The starting design was a nanobody of 122 residues that sat against a DUF4242 domain-containing protein, using its CDR2 and CDR3 loops and part of its framework to cover a site made largely of loops and strands. All the complexes described here were modeled, and every binding outcome is a prediction drawn from those models rather than a measurement.

Target sequence: MATRTFTPEQLEEFDVPYTNLHDEQVDSRRWADTRRCVFRAPDDGKTYEVTYQVPATEHQECDTWFDQDQITAAEVEQVPVTVMQWKPCT

Starting nanobody, numbered sequentially rather than by an antibody scheme: EVQLLESGGGEVQPGGSLRLSCAASGFTISDWTMSWYRQAPGKQREWVSVILRKGITYYAESVKGRFTISRDNAKNTLYLQMSSLRAEDTAVYYCTSLEYPEDPGLRAKEYWGQGTLVTVKP

The predicted pose of the binder on its target:
Amino acid sequence: MATRTFTPEQLEEFDVPYTNLHDEQVDSRRWADTRRCVFRAPDDGKTYEVTYQVPATEHQECDTWFDQDQITAAEVEQVPVTVMQWKPCT
Amino acid sequence: EVQLLESGGGEVQPGGSLRLSCAASGFTISDWTMSWYRQAPGKQREWVSVILRKGITYYAESVKGRFTISRDNAKNTLYLQMSSLRAEDTAVYYCTSLEYPEDPGLRAKEYWGQGTLVTVKP
């Protein structure tokens, strides 16, 4: 699994997580929501995923990168998937 | 409504130069990330260059030193100055923008122009 390490300063320069190709909530806690972001790194043109957090309310504070100095991000690609659906009989 | 309109494509000899333009409307070009992509016949789209909101630029290795991305904020226009063109640069070139949404939990919208064809004749 290919990975790359970013600093919070690099991610801020790249406007991550605001400038993203995909963003989804993966967990919700009393203090913070955990989100997954897919972004293209401007300096190499490859796509990565990272997990970050946002405060759950305006009265909460949290570090976007979980107080990490080094954020390890998996290189990702978009792939098609087949899903099963229930349909009415005709 | 956001629109991106590319122009400046055409035929050029190897080693020649072209400047592509992308007129943007519906947003302020310096507020969002602006990029160029290209797609050659039978190939997947590939990233070419980007200019970040703060003006920092990056380039794909295949075009580094030959292409220059820039913008004119007064004209709300993105440029790609291409020089030392090669047959491998033949492609439809697309201007793209990626919005900077209000909150990080929002998915940024990606906008694409219609493309402009660059043909480098052998």
């Amino acid at each position: 699994m290919a990975t790359r390490t970013f600093t919070p300063e690099q991610l801020e320069e790249f406007d991550v997580p605001y400038t993203n190709l995909h963003d989804e909530q993966v967990d919700s806690r009393r203090w913070a929501d955990t989100r997954r972001c897919v972004f293209r790194a401007p300096d190499d043109g490859k796509t990565y995923e990272v997990t970050y957090q946002v405060p759950a309310t305006e009265h909460q504070e949290c570090d976007t990168w979980f107080d990490q100095d080094q954020i390890t991000a998996a290189e990702v690609e978009q792939v098609p998937v087949t899903v099963m659906q229930w349909k009415p009989c005709t | 409504e956001v629109q991106l309109l590319e122009s400046g494509g055409g035929e050029v000899q190897p080693g020649g130069s072209l400047r592509l333009s992308c007129a943007a409307s519906g947003f302020t070009i310096s507020d969002w990330t602006m990029s160029w992509y290209r797609q050659a016949p039978g190939k997947q789209r590939e990233w070419v260059s980007v200019i970040l909101r703060k003006g920092i630029t990056y380039y794909a290795e295949s075009v580094k030193g030959r292409f220059t991305i820039s913008r004119d904020n007064a004209k709300n226009t993105l440029y790609l100055q291409m020089s030392s063109l090669r047959a491998e640069d033949t492609a439809v070139y697309y201007c793209t923008s990626l919005e900077y949404p209000e909150d990080p939990g929002l998915r940024a919208k990606e906008y694409w122009g219609q493309g402009t064809l660059v043909t480098v004749k052998p």

The binder's Trp47, Val50, Leu52 and Tyr58 gathered around the target's Pro42. Nearby, binder Ile56 rested against target Glu13, binder Arg53 formed a salt bridge with target Asp15, and framework Tyr37 hydrogen-bonded to target Arg40. CDR3 ran along the target from Pro17 to His22, combining side-chain packing with backbone hydrogen bonds. Each round tested a swap against the best design so far, called the reference.

The first round made the swap R107T in CDR3, and the predicted effect was positive. Arginine had lain against the target's His22 and hydrogen-bonded to the backbone of Leu21. Threonine kept the His22 contact and bonded to the backbone of target Asp23 instead, suggesting that a short polar side chain suited this strand. Although binder Tyr58 lost a hydrogen bond to target Glu13, the variant became the reference.

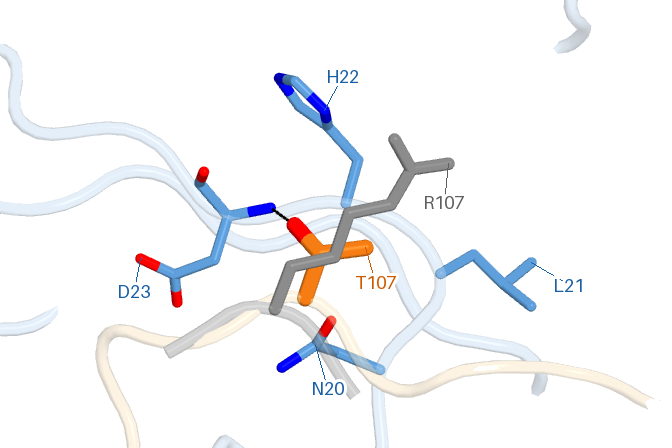
R107T beside target Leu21, His22 and Asp23, with the old side chain in gray, the new one in orange and target residues in blue. The close-ups each come from a single predicted structure, whose polar contacts are dashed; the text counts only contacts that most of the models share.

Y58E, in CDR2, had a strongly negative predicted effect. The tyrosine had rested against the target's Phe14, Pro42 and Asp43, whereas the glutamate variant could not be placed reliably on the target. Losing the ring and bringing a negative charge near Asp43 are both plausible causes.

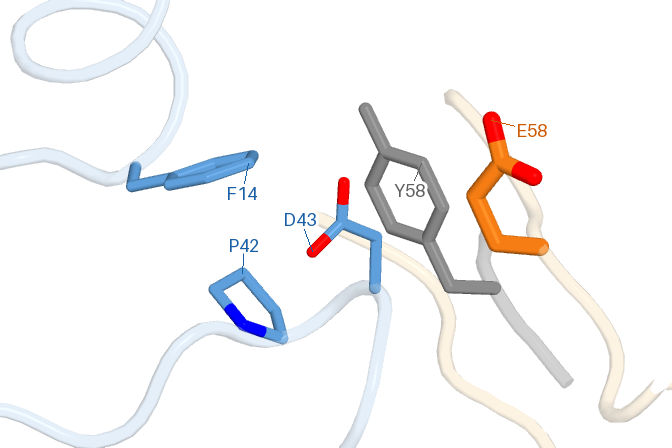
Y58E with target Phe14, Pro42 and Asp43.

For G105A, in CDR3, the predicted effect was neutral. Glycine's backbone hydrogen bond to target Arg35 gave way to glancing contacts with Asp23 and Arg35. Neighbors shifted too: binder Pro104 gained a backbone bond to target Asn20, while binder Thr107 lost its hold on target His22 and Asp23. Gains and losses may have canceled, and glycine stayed.

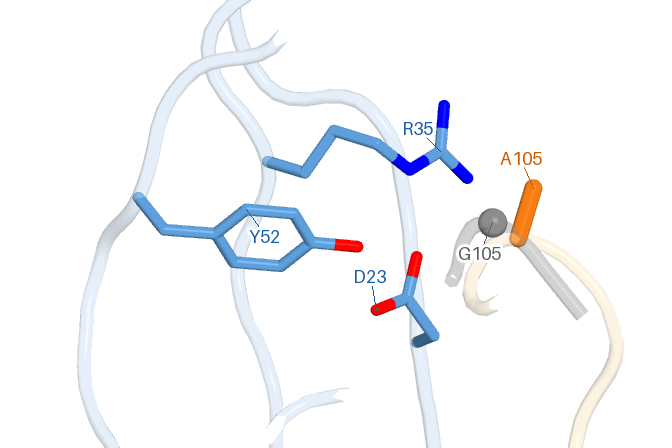
G105A near target Asp23, Arg35 and Tyr52.

The next round, Y100F, left predicted binding about where it was. Phenylalanine lay against the target's Asp15 and Tyr18 just as tyrosine had, implying that the hydroxyl contributed little at this CDR3 position. The reference kept tyrosine.

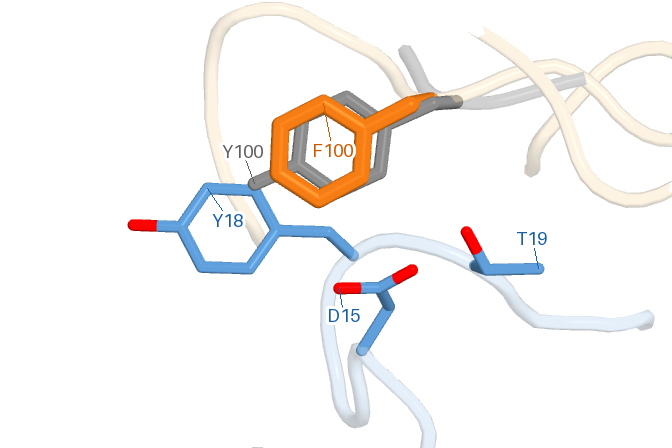
Y100F alongside target Asp15, Tyr18 and Thr19.

Y58F was also neutral in its predicted effect and was not adopted. The ring preserved the contacts with target Phe14, Pro42 and Asp43. Set beside the glutamate result, this suggested that the aromatic surface was the valuable part of binder Tyr58.

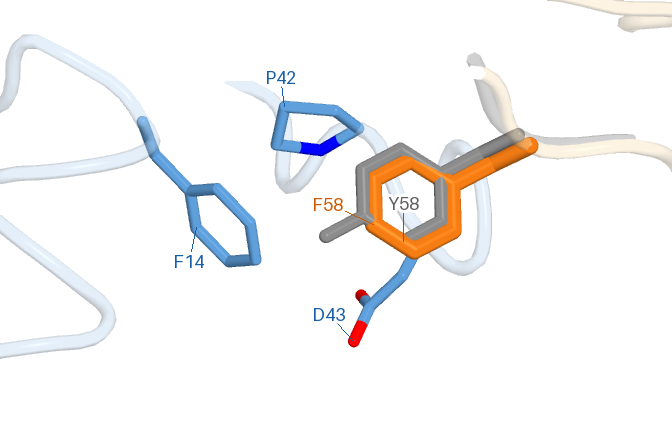
Y58F among target Phe14, Pro42 and Asp43.

With Y100D, the predicted effect was sharply negative. The ring that had met target Asp15 and Tyr18 was gone, and no dependable bound arrangement emerged. Since phenylalanine had been tolerated, aspartate probably offered too little packing surface, and its charge may have repelled Asp15.

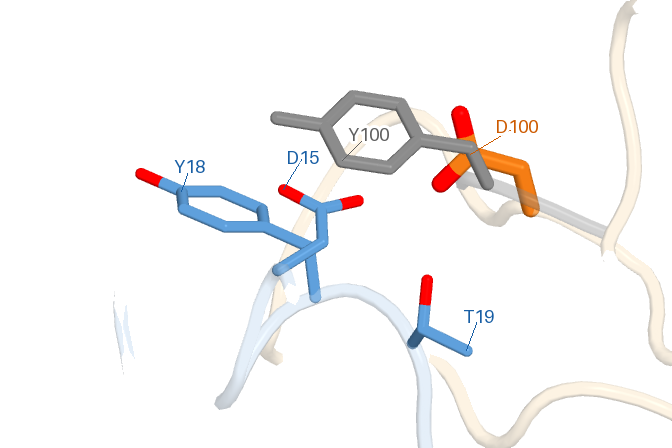
Y100D with target Asp15, Tyr18 and Thr19.

K54H, in CDR2, made no appreciable difference to the prediction. Lysine had only grazed target Glu13, whereas histidine hydrogen-bonded to its backbone, and binder Tyr58 regained its own bond to that residue. New hydrogen bonds often do little more than replace bonds to water, which may have been the case here. Lysine remained.

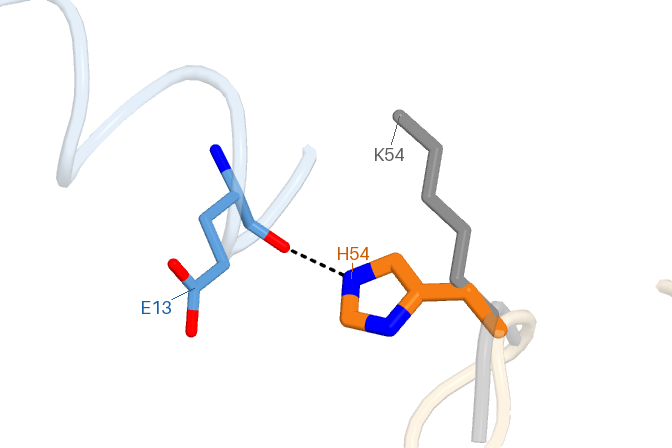
K54H next to target Glu13.

The predicted effect of L98Y, in CDR3, was strongly negative. Leucine had sat against target Thr19, but the tyrosine variant yielded no trustworthy complex. The larger, more rigid side chain may not have fitted, though there were no contacts to confirm this.

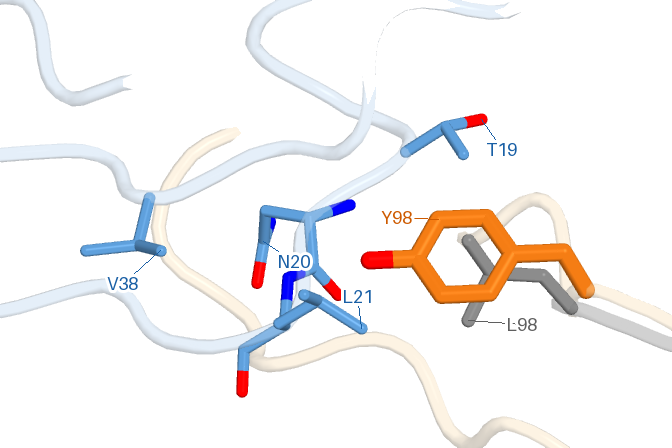
L98Y near target Thr19, Asn20, Leu21 and Val38.

V50L, in CDR2, likewise produced a large negative predicted effect. Valine had been in contact with target Pro42, and with leucine the binder's placement became uncertain. Both side chains are hydrophobic, so the likely difficulty was size or shape: an extra carbon and a different branch point can disturb a snug fit.

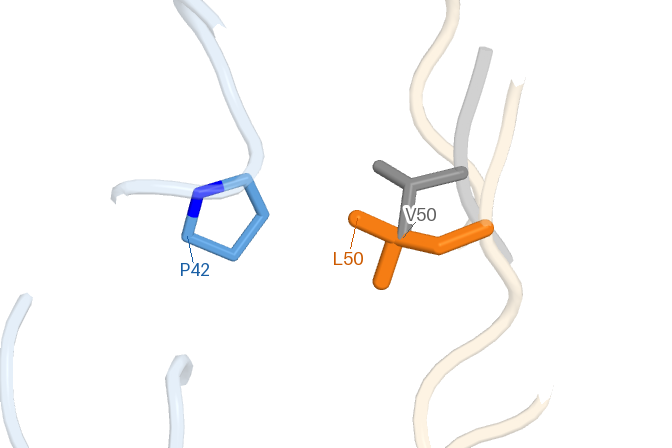
V50L beside target Pro42.

Next came P101H in CDR3, whose predicted effect was strongly positive. Proline had leaned on target Tyr18, while histidine formed a backbone-to-backbone hydrogen bond with it. Proline lacks an amide hydrogen and restricts the chain, so the gain may have owed more to its removal than to the histidine ring. Binder Leu98 also shifted from target Thr19 to Asn20, and binder Tyr58 recovered its bond to target Glu13. The swap joined R107T in the reference.

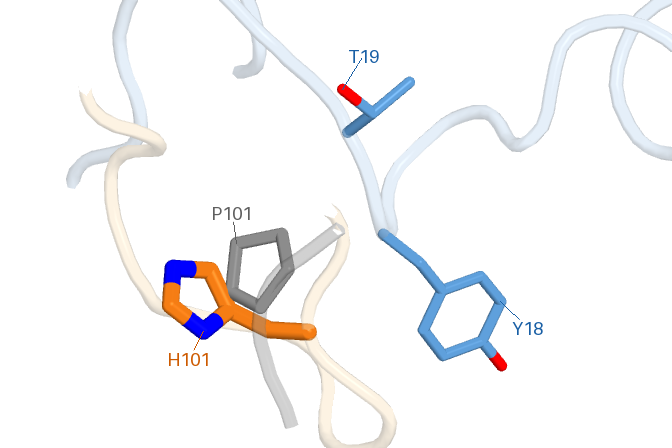
P101H with target Tyr18 and Thr19.

Y100F, tried again on the new reference, once more had a neutral predicted effect. Either ring met target Asp15 and Tyr18, so the hydroxyl appeared dispensable even after the neighboring residue had changed. Tyrosine was retained.

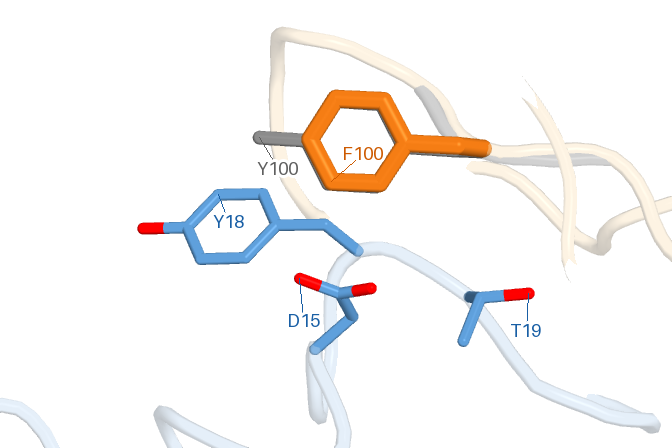
Y100F in the His101 design, near target Asp15, Tyr18 and Thr19.

For R53H, in CDR2, the predicted effect was negative. Arginine's salt bridge to target Asp15 became a hydrogen bond from the shorter, mostly uncharged histidine. Binder Lys54 took up a salt bridge with Asp15, and binder Trp47 gained contact with target Asp43, but these apparently did not make up for the arginine.

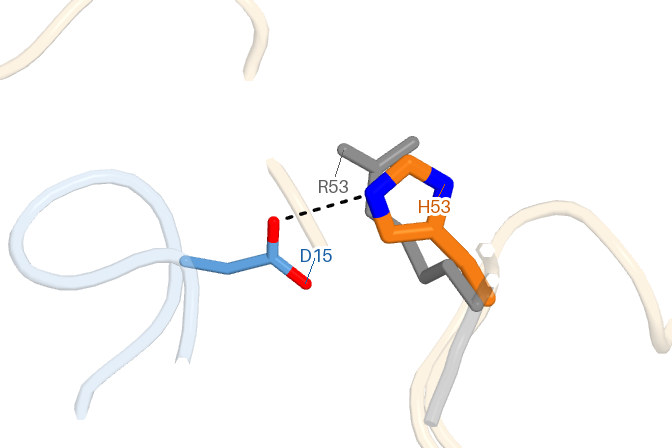
R53H facing target Asp15.

T107H also moved the prediction in a negative direction. Histidine still touched target His22, but it bonded to the backbone of Leu21, as the original arginine had, and gave up the bond to Asp23. Both larger residues thus fared worse than threonine, consistent with a preference for its small size or its link to Asp23.

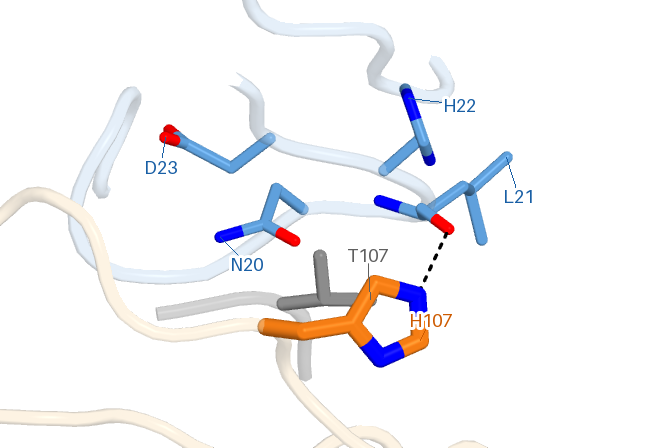
T107H along target Asn20, Leu21, His22 and Asp23.

The round testing L52V, in CDR2, returned a neutral predicted effect. Valine kept the contact with target Pro42 but no longer reached Glu13, while binder Leu98 regained contact with target Thr19. Packing against Glu13 from this position seemed expendable, and the reference was unchanged.

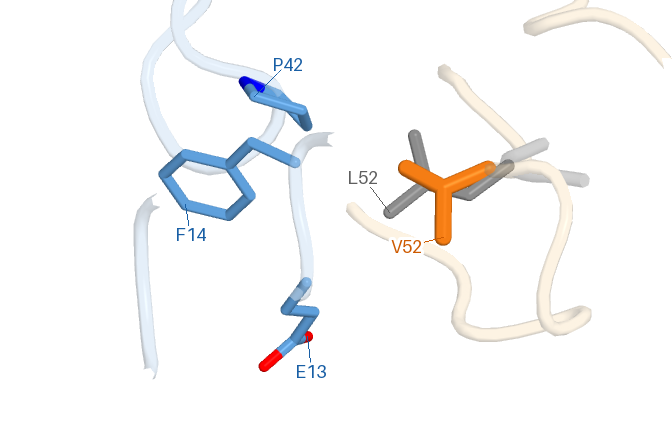
L52V among target Glu13, Phe14 and Pro42.

At the same position, L52N had a negative predicted effect. Asparagine hydrogen-bonded to the backbone of target Glu13 but lost the contact with Pro42. Leucine and valine had both supplied that contact, so nonpolar cover for the proline was probably worth more than the new bond.

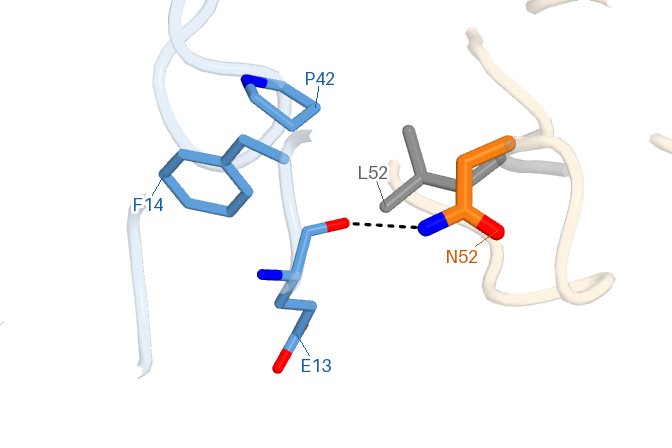
L52N with target Glu13, Phe14 and Pro42.

The predicted effect of V50Q was negative. Glutamine still met target Pro42, but the surroundings changed: binder Trp47 traded target Asp44 for Arg40, binder Tyr58 left target Phe14, and binder Glu110 lost a salt bridge to target Arg40. Together with the leucine result, this suggested little room for a side chain longer than valine.

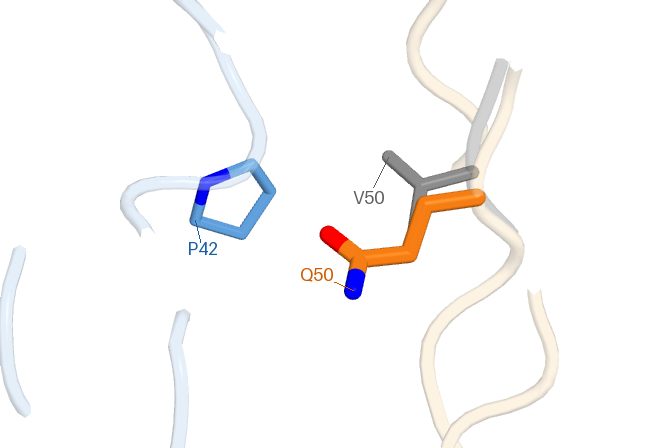
V50Q next to target Pro42.

Y58K carried a large negative predicted effect. Lysine replaced tyrosine's hydrogen bond to target Glu13 with a salt bridge and still lay against Pro42 and Asp43, but it lost Phe14. Both charged replacements had now done badly where phenylalanine was tolerated, which pointed to a need for the ring that even a complementary charge could not meet.

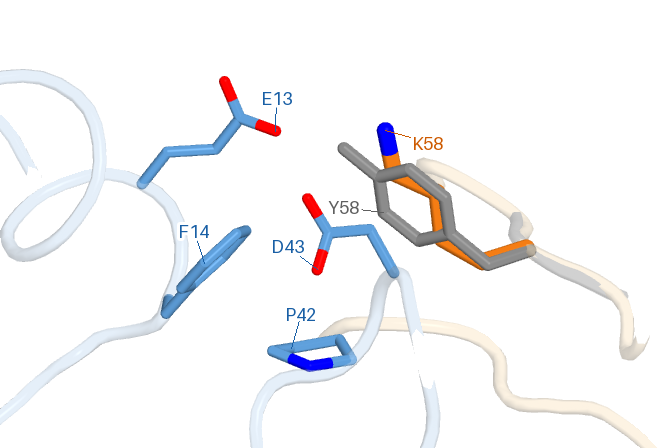
Y58K amid target Glu13, Phe14, Pro42 and Asp43.

With A108G, in CDR3, the predicted effect was positive. Glycine gave up alanine's packing against target Asn20 but kept the backbone hydrogen bond to it. At target Thr19, binder Leu98 gained a contact and binder Glu99 lost a backbone bond. These exchanges do not clearly explain the improvement, though glycine's flexibility may have let the loop settle more easily. The swap was kept.

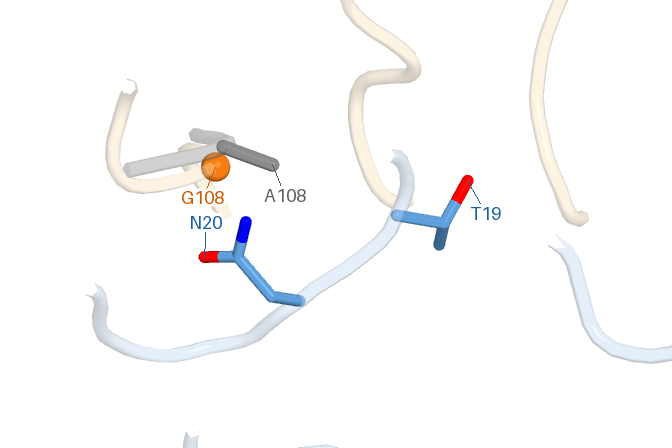
A108G beside target Thr19 and Asn20.

The best design overall was R107T+P101H+A108G, which had a confidently modeled interface and was predicted to bind far better than the start.

Final sequence: EVQLLESGGGEVQPGGSLRLSCAASGFTISDWTMSWYRQAPGKQREWVSVILRKGITYYAESVKGRFTISRDNAKNTLYLQMSSLRAEDTAVYYCTSLEYHEDPGLTGKEYWGQGTLVTVKP

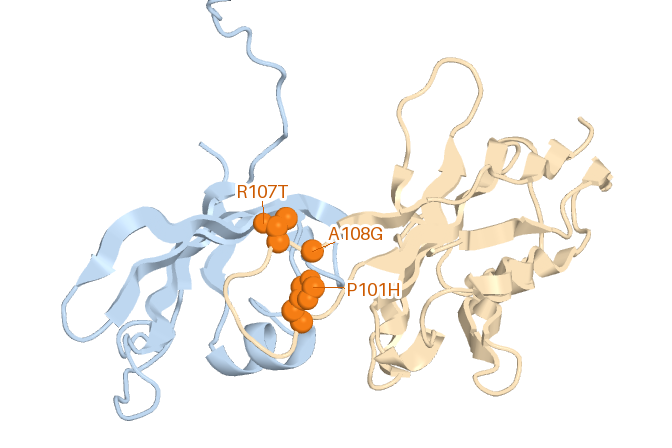
The final complex, with the target in pale blue, the binder in pale orange and the side chains changed by R107T+P101H+A108G as orange spheres.

For this target, the predictions favored a close-fitting, largely nonpolar cluster around its Pro42. On the binder, that meant a compact valine at 50, leucine or valine at 52, and an aromatic ring at 58 that also reached target Phe14. They favored arginine at binder position 53 for target Asp15, and tyrosine or phenylalanine at 100 for Asp15 and Tyr18. Binder Tyr37 and Glu110 engaged target Arg40 in the final model, and binder Trp47 and Pro104 added packing, but none of these was varied.

Along the target's stretch from Tyr18 to Asp23, the predictions favored a CDR3 able to make backbone hydrogen bonds, with leucine at 98, histidine in place of proline at 101, threonine at 107 and glycine at 108. They weighed against larger side chains at binder positions 50 and 98, charged replacements for the rings at 58 and 100, and polar asparagine at 52. An added hydrogen bond or salt bridge was not predicted to help when it cost nonpolar contact with the target's Pro42 or Phe14.